Engineer: The target is the cystatin domain-containing protein from Dreissena polymorpha.

Target sequence: MAAISCKILALTALVTMVQASSLSSFTLGGKEPMDSNDLEVDEIANFAANDIGSEYSVESVLKAQKQLVNGINYFLTIRISKSESIQARTCDVLVFNPPGTESYSLTSFSCY

Starting minibinder: QQMLMMLMLEFNRLQRRLQRLQQAQERARQQGQQQGDEQQRERIRRTIERREREMQQLRTMMLMMMMMMQ

In silico complex, binder last:
């Protein structure tokens, strides 16, 4: 009882302090915004562009969101272009990271 | 439970990514002594800080779940 109470008190104090500062920014299953300047956003955008077509490169990331499911869904809006063309396309992409892996798979995309 | 396992897997993934970011930070410091790379070093630094906060949030959530399962 006393040893359990000390553990509970220490864990409760840590949880309370972190929860008060962090709860509003993280929701399981909800879509959470990502900073478009985040280096991992670049990685995911480049994966998606290359999987759409190996000739494409990413010019910019207009929007990025992530969703913690069984794994992680990434929802990006990216501008991509061919190296031999000045015309760019805007694509909405859904990329999935299976749980416990460093791999991505392009679930869907729609360019306009 | 499945949710706790999901959080543990994501925590481990973030830890691996943080290690790679720290390595990139060191490479950028060596290259950044040459002019022009201050923005990249700052971008790496902010990304590291964000990952550290996310890992702390996950650790707290995992601890909360373990307490509630008792």
């Amino acid at each position: 009882m006393a040893a359990i109470s000390c553990k509970i008190l220490a864990l409760t104090a840590l949880v309370t302090m972190v929860q008060a500062s962090s709860l509003s920014s993280f929701t399981l299953g909800g879509k959470e915004p990502m900073d478009s300047n985040d280096l991992e956003v670049d990685e995911i955008a480049n994966f998606a562009a290359n999987d759409i077509g190996s000739e494409y490169s990413v010019e910019s990331v207009l929007k990025a969101q992530k969703q913690l499911v069984n794994g992680i869904n990434y929802f990006l809006t990216i501008r991509i272009s061919k190296s031999e063309s000045i015309q760019a396309r805007t694509c909405d992409v859904l990329v999935f990271n299976p749980p416990g892996t460093e791999s991505y798979s392009l679930t869907s995309f729609s360019c306009y | 439970q499945q949710m706790l396992m999901m959080l543990m897997l994501e925590f481990n993934r973030l830890q691996r990514r943080l290690q790679r970011l720290q390595q990139a930070q060191e490479r950028a410091r060596q290259q950044g002594q040459q002019q022009g790379d201050e923005q990249q070093r700052e971008r790496i630094r902010r990304t590291i800080e964000r990952r550290e906060r996310e890992m702390q949030q996950l650790r707290t959530m995992m601890l909360m779940m373990m307490m509630m399962m008792q």

Analyst: Every structure and binding outcome here is predicted, and none is measured.

Engineer: Does Leu14→Tyr, in the binder's first helix, improve the fit to the target?

Analyst: No, predicted binding worsens sharply. Leu14 has no consistent target contact, and the tyrosine variant cannot be placed reliably, so the cause is unclear. The starting design remains our reference, the best so far.

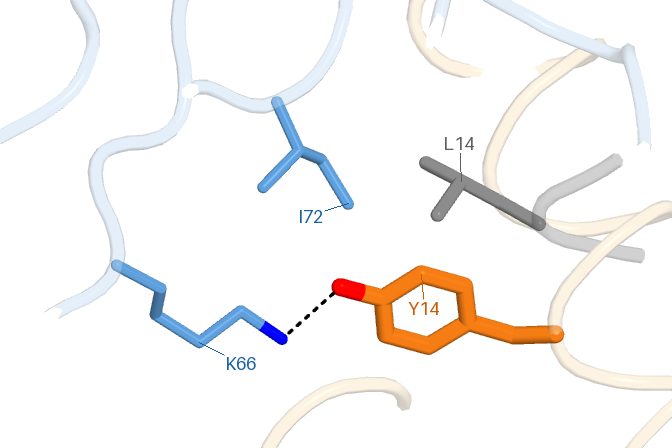
Leu14→Tyr, with the old side chain gray, the new one orange, and target Lys66 and Ile72 blue. Throughout, dashed lines are the polar contacts of just the one model drawn; the text counts only contacts that most of the models share.

Engineer: Summarise what Met64→Gln, in the second helix, does to binding.

Analyst: Predicted binding is enhanced, and this variant becomes the reference. Neither side chain steadily contacts the target, so the effect may be indirect. Binder Arg13 gains a hydrogen bond to target Asn97, while binder Leu58 and Met61 leave target Phe26.

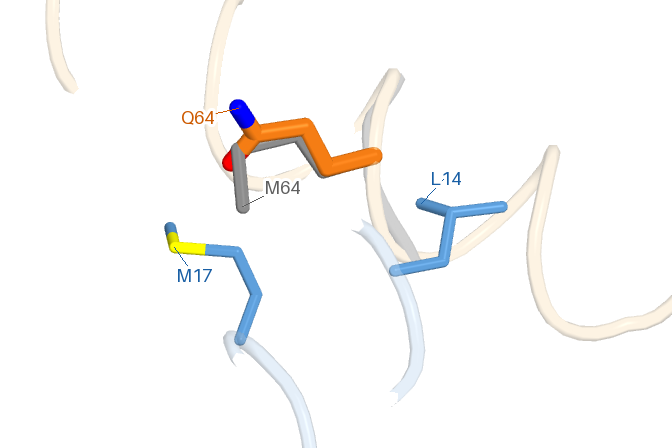
Met64→Gln, with the old binder overlaid on the new pose, and target Leu14 and Met17.

Engineer: Is Glu10→Val, in the first helix, favourable?

Analyst: Yes, strongly so in the prediction, and it is carried forward. Glutamate rests against target Ile72, whereas valine meets target Leu68 and Pro99. A compact hydrophobic side chain probably suits this nonpolar patch better than a carboxylate, which is costly to strip of water. Binder Met6 also reaches target Pro99, and binder Arg13 trades its hydrogen bond with target Tyr74 for one with the backbone of target Thr101.

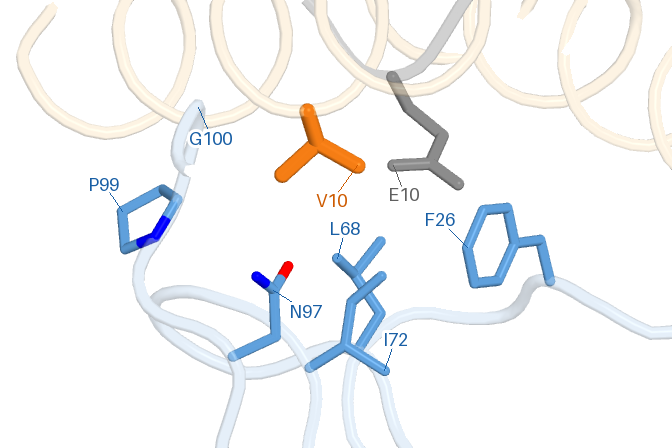
Glu10→Val with target Leu68, Ile72 and Pro99.

Engineer: Does Thr60→Met, in the second helix, gain or lose affinity?

Analyst: Neither; predicted affinity is about the same, and the reference stands. Neither residue holds a target contact, so the extra hydrophobic surface apparently goes unused.

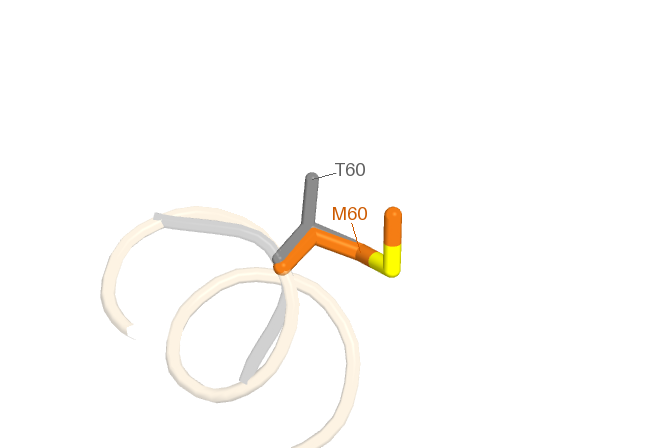
Thr60→Met, with the old binder overlaid on the new pose and no target residue near enough to draw.

Engineer: Does Arg53→Asp, in the same helix, improve complementarity?

Analyst: No, modelled binding is essentially unchanged, so arginine stays. It has no regular partner, and aspartate only grazes target Ser25, which may be why reversing the charge matters little.

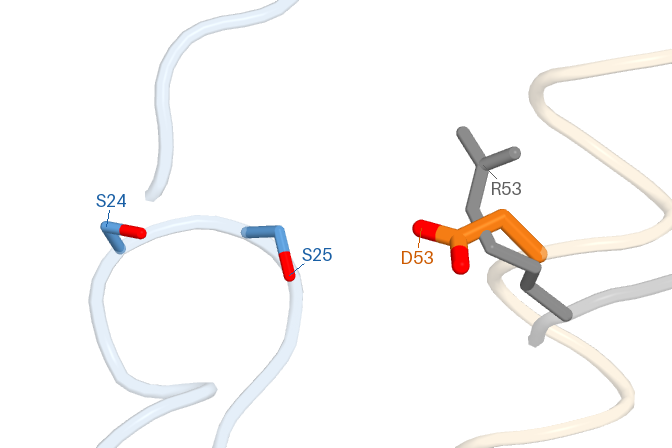
Arg53→Asp with target Ser24 and Ser25.

Engineer: What follows from Gln57→Glu, a turn further along?

Analyst: Practically unaltered predicted binding, and it is not kept. Glutamine hydrogen-bonds to the backbone of target Phe26, while glutamate merely brushes that residue and target Ser24. Binder Met61 regains contact with target Phe26, possibly compensating.

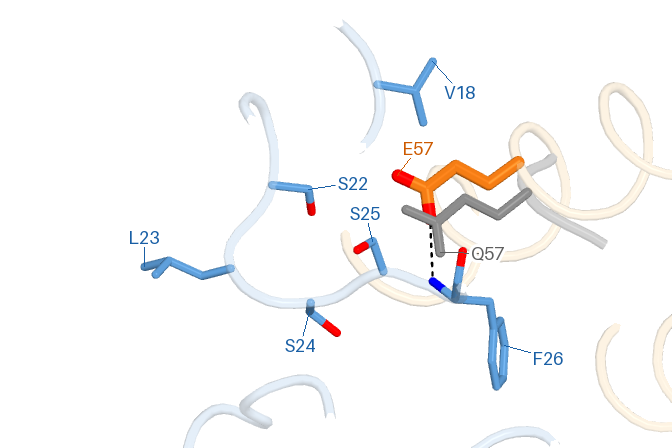
Gln57→Glu with target Leu23, Ser24 and Phe26.

Engineer: Is Leu63→Met, late in the second helix, a favourable substitution?

Analyst: It is predicted to be neutral, and leucine stays. One hydrophobic residue replaces another, and neither engages the target consistently.

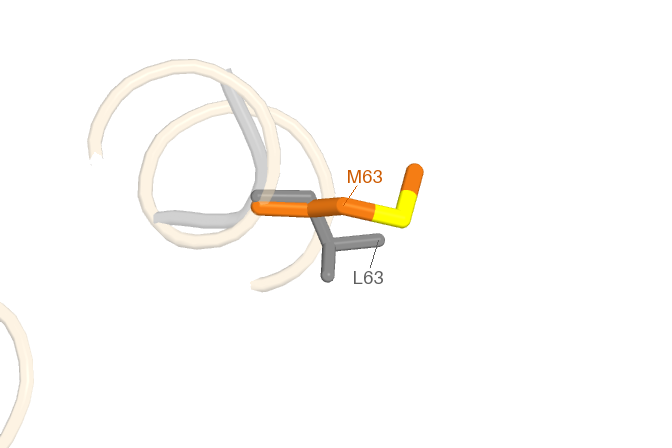
Leu63→Met, with the old binder overlaid on the new pose and no target residue in drawing range.

Engineer: Does Val10→Trp gain or lose affinity against the reference?

Analyst: It loses a great deal of predicted affinity, so valine stays. Tryptophan keeps target Leu68 and adds target Phe26 and Ile72, but both it and binder Met6 lack the reference's contact with target Pro99. Binder Arg13 also loses target Gly100 and Thr101. The bulky ring probably holds the helix away from that loop, so size seems to matter alongside hydrophobicity.

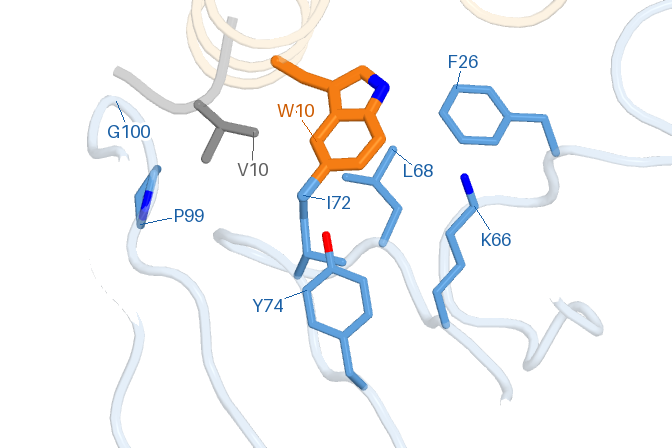
Val10→Trp with target Phe26, Leu68, Ile72 and Pro99.

Engineer: Does Leu9→Phe, next door, improve the fit?

Analyst: No, computed binding is much worse, and leucine stays. Leucine lies against target Pro99, and phenylalanine touches target Gly100 too. However, binder Met6 and Val10 lose target Pro99, and binder Arg13 loses target Gly100. The ring seems to claim the loop at its neighbours' expense.

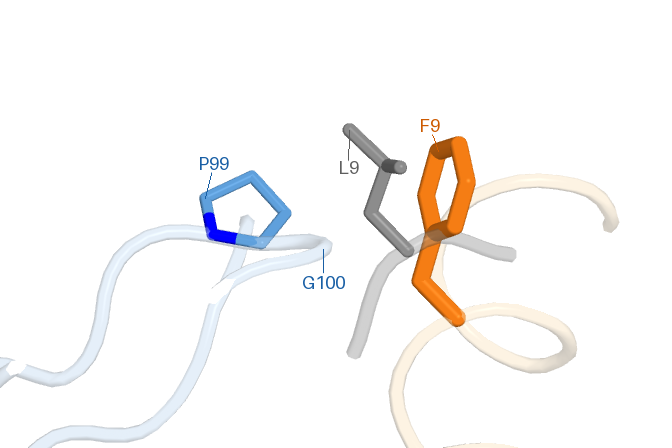
Leu9→Phe with target Pro99 and Gly100.

Engineer: Summarise the effect of Gln40→Met with Arg50→Ala, both in the second helix.

Analyst: Enhanced predicted binding, and both join the reference. Binder position 40 only skims target Leu39 before and after. Arg50 forms salt bridges with target Asp35 and Asp38, whereas alanine scarcely reaches the latter. Meanwhile, binder Val10 gains packing against target Ile72, and binder Glu54 against target Lys66. That may outweigh the lost bridges, but neither substitution can be credited alone.

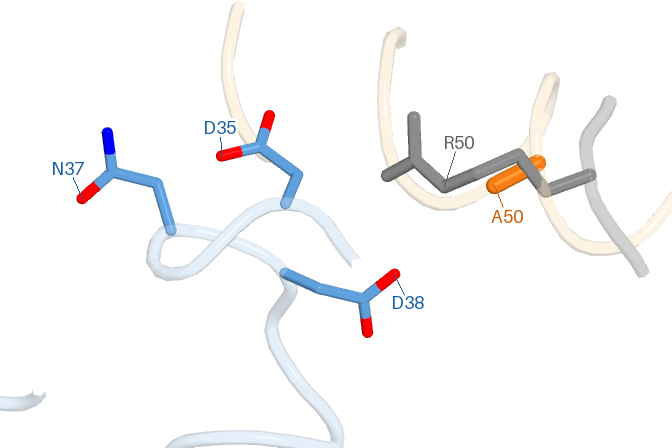
Arg50→Ala with target Asp35, Asn37 and Asp38.

Engineer: Is Leu9→Val with Arg17→Met, in the first helix, favourable?

Analyst: No, the pair is predicted to be unfavourable and is dropped. Valine still meets target Pro99, but binder Met6 and Val10 lose it. Methionine stays against target Glu40 without arginine's salt bridges to target Glu40, Glu43 and Glu102. Lost charge pairing, looser packing or both could be responsible.

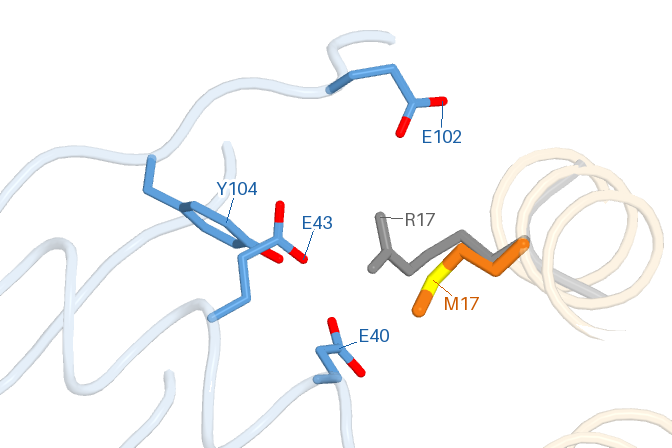
Arg17→Met with target Glu40, Glu43, Glu102 and Tyr104.

Engineer: Does Arg51→Ile, in the second helix, gain or lose affinity?

Analyst: It loses predicted affinity, so arginine stays. Although close to the like charge of target Lys66, Arg51 forms a salt bridge with target Asp38, while isoleucine finds no lasting partner. Binder Arg17 also loses its bridges to target Glu40 and Glu102, and binder Ile44 leaves target Leu39, suggesting that Arg51 helps seat both helices.

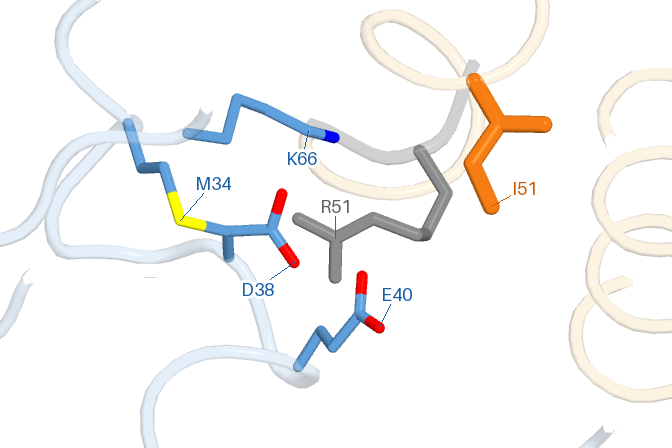
Arg51→Ile with target Met34, Asp38, Glu40 and Lys66.

Engineer: Does nearby Glu54→Asp improve complementarity?

Analyst: No, expected binding hardly changes, and the reference stands. The shorter aspartate gives up packing against target Phe26 and Lys66 but keeps the salt bridge to that lysine, so the packing appears dispensable.

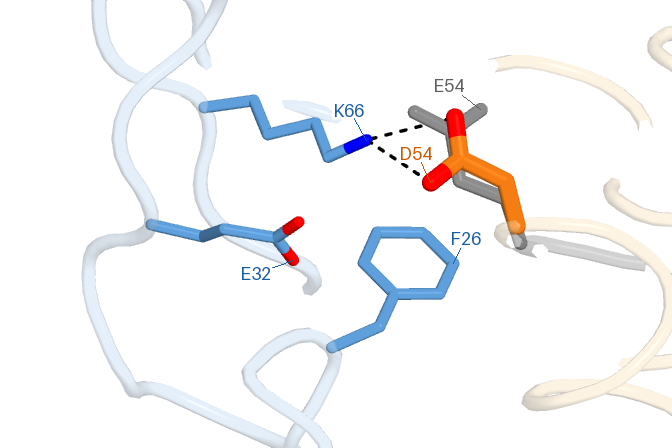
Glu54→Asp with target Phe26, Glu32 and Lys66.

Engineer: What is the consequence of Arg13→Gly, in the first helix?

Analyst: Reduced predicted binding, so it is discarded. Arginine forms salt bridges with target Glu40 and Glu102, and hydrogen bonds with target Asn97, Tyr104 and the Thr101 backbone. Glycine keeps none of these, and its flexibility may also weaken the helix. A new backbone hydrogen bond between binder Leu9 and target Gly100 apparently cannot compensate.

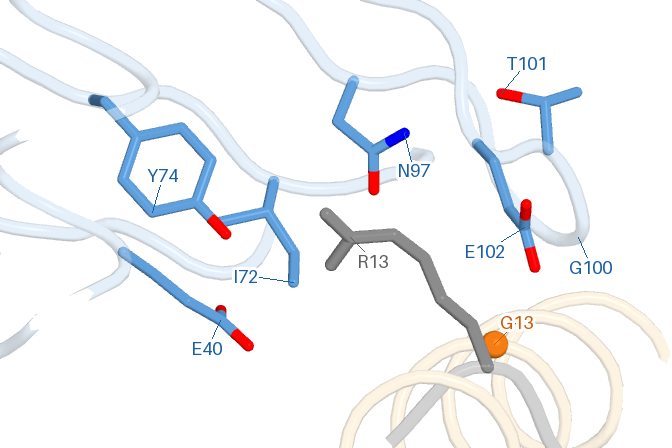
Arg13→Gly with target Glu40, Asn97, Thr101 and Glu102.

Engineer: Is Gln57→Asn, in the second helix, favourable?

Analyst: Neither favourable nor harmful in the prediction, and glutamine stays. In this reference it lies against target Leu23 and Phe26 and hydrogen-bonds to the former's backbone. The shorter asparagine loses those contacts, suggesting, as the glutamate variant does, that this position contributes little.

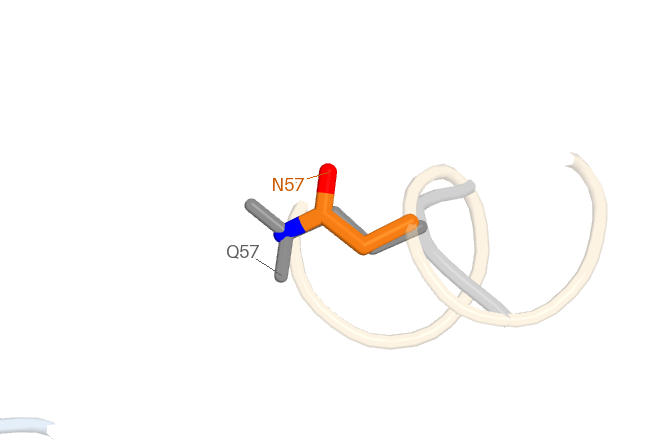
Gln57→Asn, with the old binder overlaid on the new pose and no target residue close enough to show.

Engineer: Does Thr60→Met gain or lose affinity on the current reference?

Analyst: Neither; modelled affinity is again roughly conserved, and threonine stays. A glancing contact with target Leu23 gives way to an equally faint one with target Gln19.

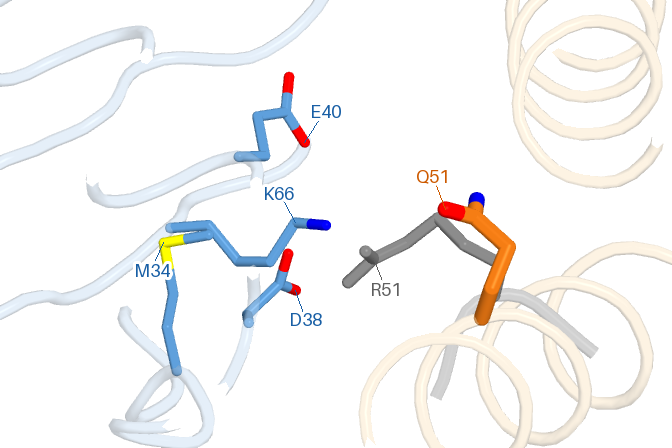
Arg51→Gln with target Met34, Asp38, Glu40 and Lys66.

Engineer: And taking a step back to the variant just before that one, does Arg51→Gln improve the fit?

Analyst: No, predicted binding worsens greatly, and arginine stays. Like isoleucine, glutamine loses the bridge to target Asp38, while binder Ile44 loses target Leu39 and binder Arg17 loses target Glu102. Polarity alone seems unable to replace the charge, though the contacts do not explain why glutamine's penalty is larger.

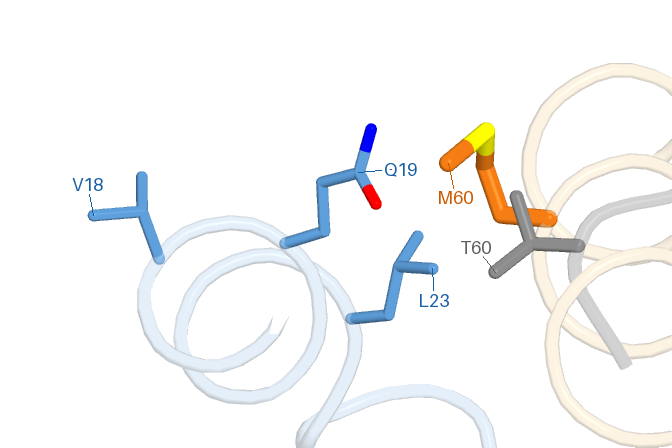
Thr60→Met with target Val18, Gln19 and Leu23.

Engineer: Summarise the effect of Ala24→Leu, in the first helix, together with Thr60→Met.

Analyst: Predicted binding is largely unaltered, and neither is kept. Leucine just grazes target Leu39, where alanine has no regular contact, and methionine loses threonine's faint touch on target Leu23.

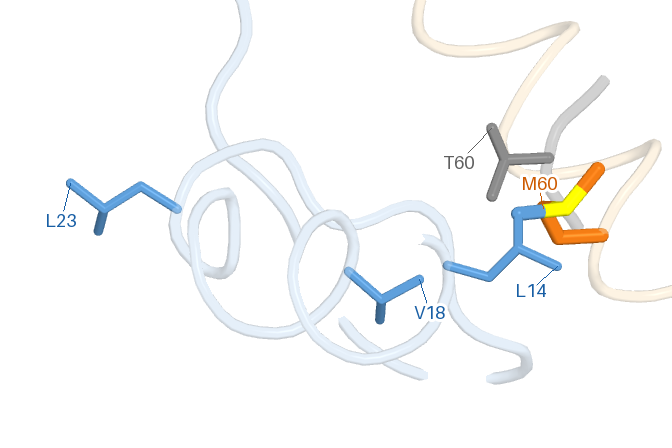
Thr60→Met with target Leu14, Val18 and Leu23.

Engineer: Which design is best overall?

Analyst: The one carrying Glu10→Val, Gln40→Met, Arg50→Ala and Met64→Gln. It is predicted to bind far better than the start, with a confidently modelled interface.

Its sequence: QQMLMMLMLVFNRLQRRLQRLQQAQERARQQGQQQGDEQMRERIRRTIEAREREMQQLRTMMLQMMMMMQ

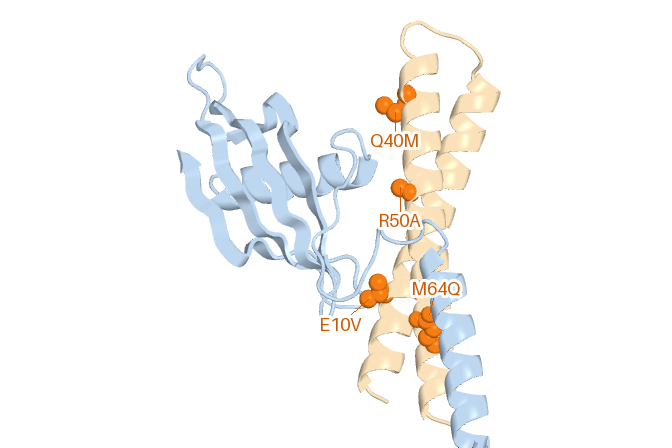
The final complex, with the target pale blue, the binder pale orange and the substituted side chains as orange spheres.

Engineer: What does this target want from a binder?

Analyst: The predictions favour modestly sized hydrophobic side chains: binder Val10 against target Leu68, Ile72 and Pro99, and binder Leu9 against that same proline. They also favour positive charge facing the acidic surface, with binder Arg13 at target Glu40 and Glu102, and binder Arg51 at target Asp38. Binder Arg17 probably helps too, although no variant isolates it.

Binder position 54 accepts either acidic residue opposite target Lys66, and positions 53, 57, 60 and 63 tolerate the substitutions tried. For predicted binding, avoid aromatic bulk at binder positions 9 and 10, glutamate at 10, tyrosine at 14, and removing the arginine at 13 or 51.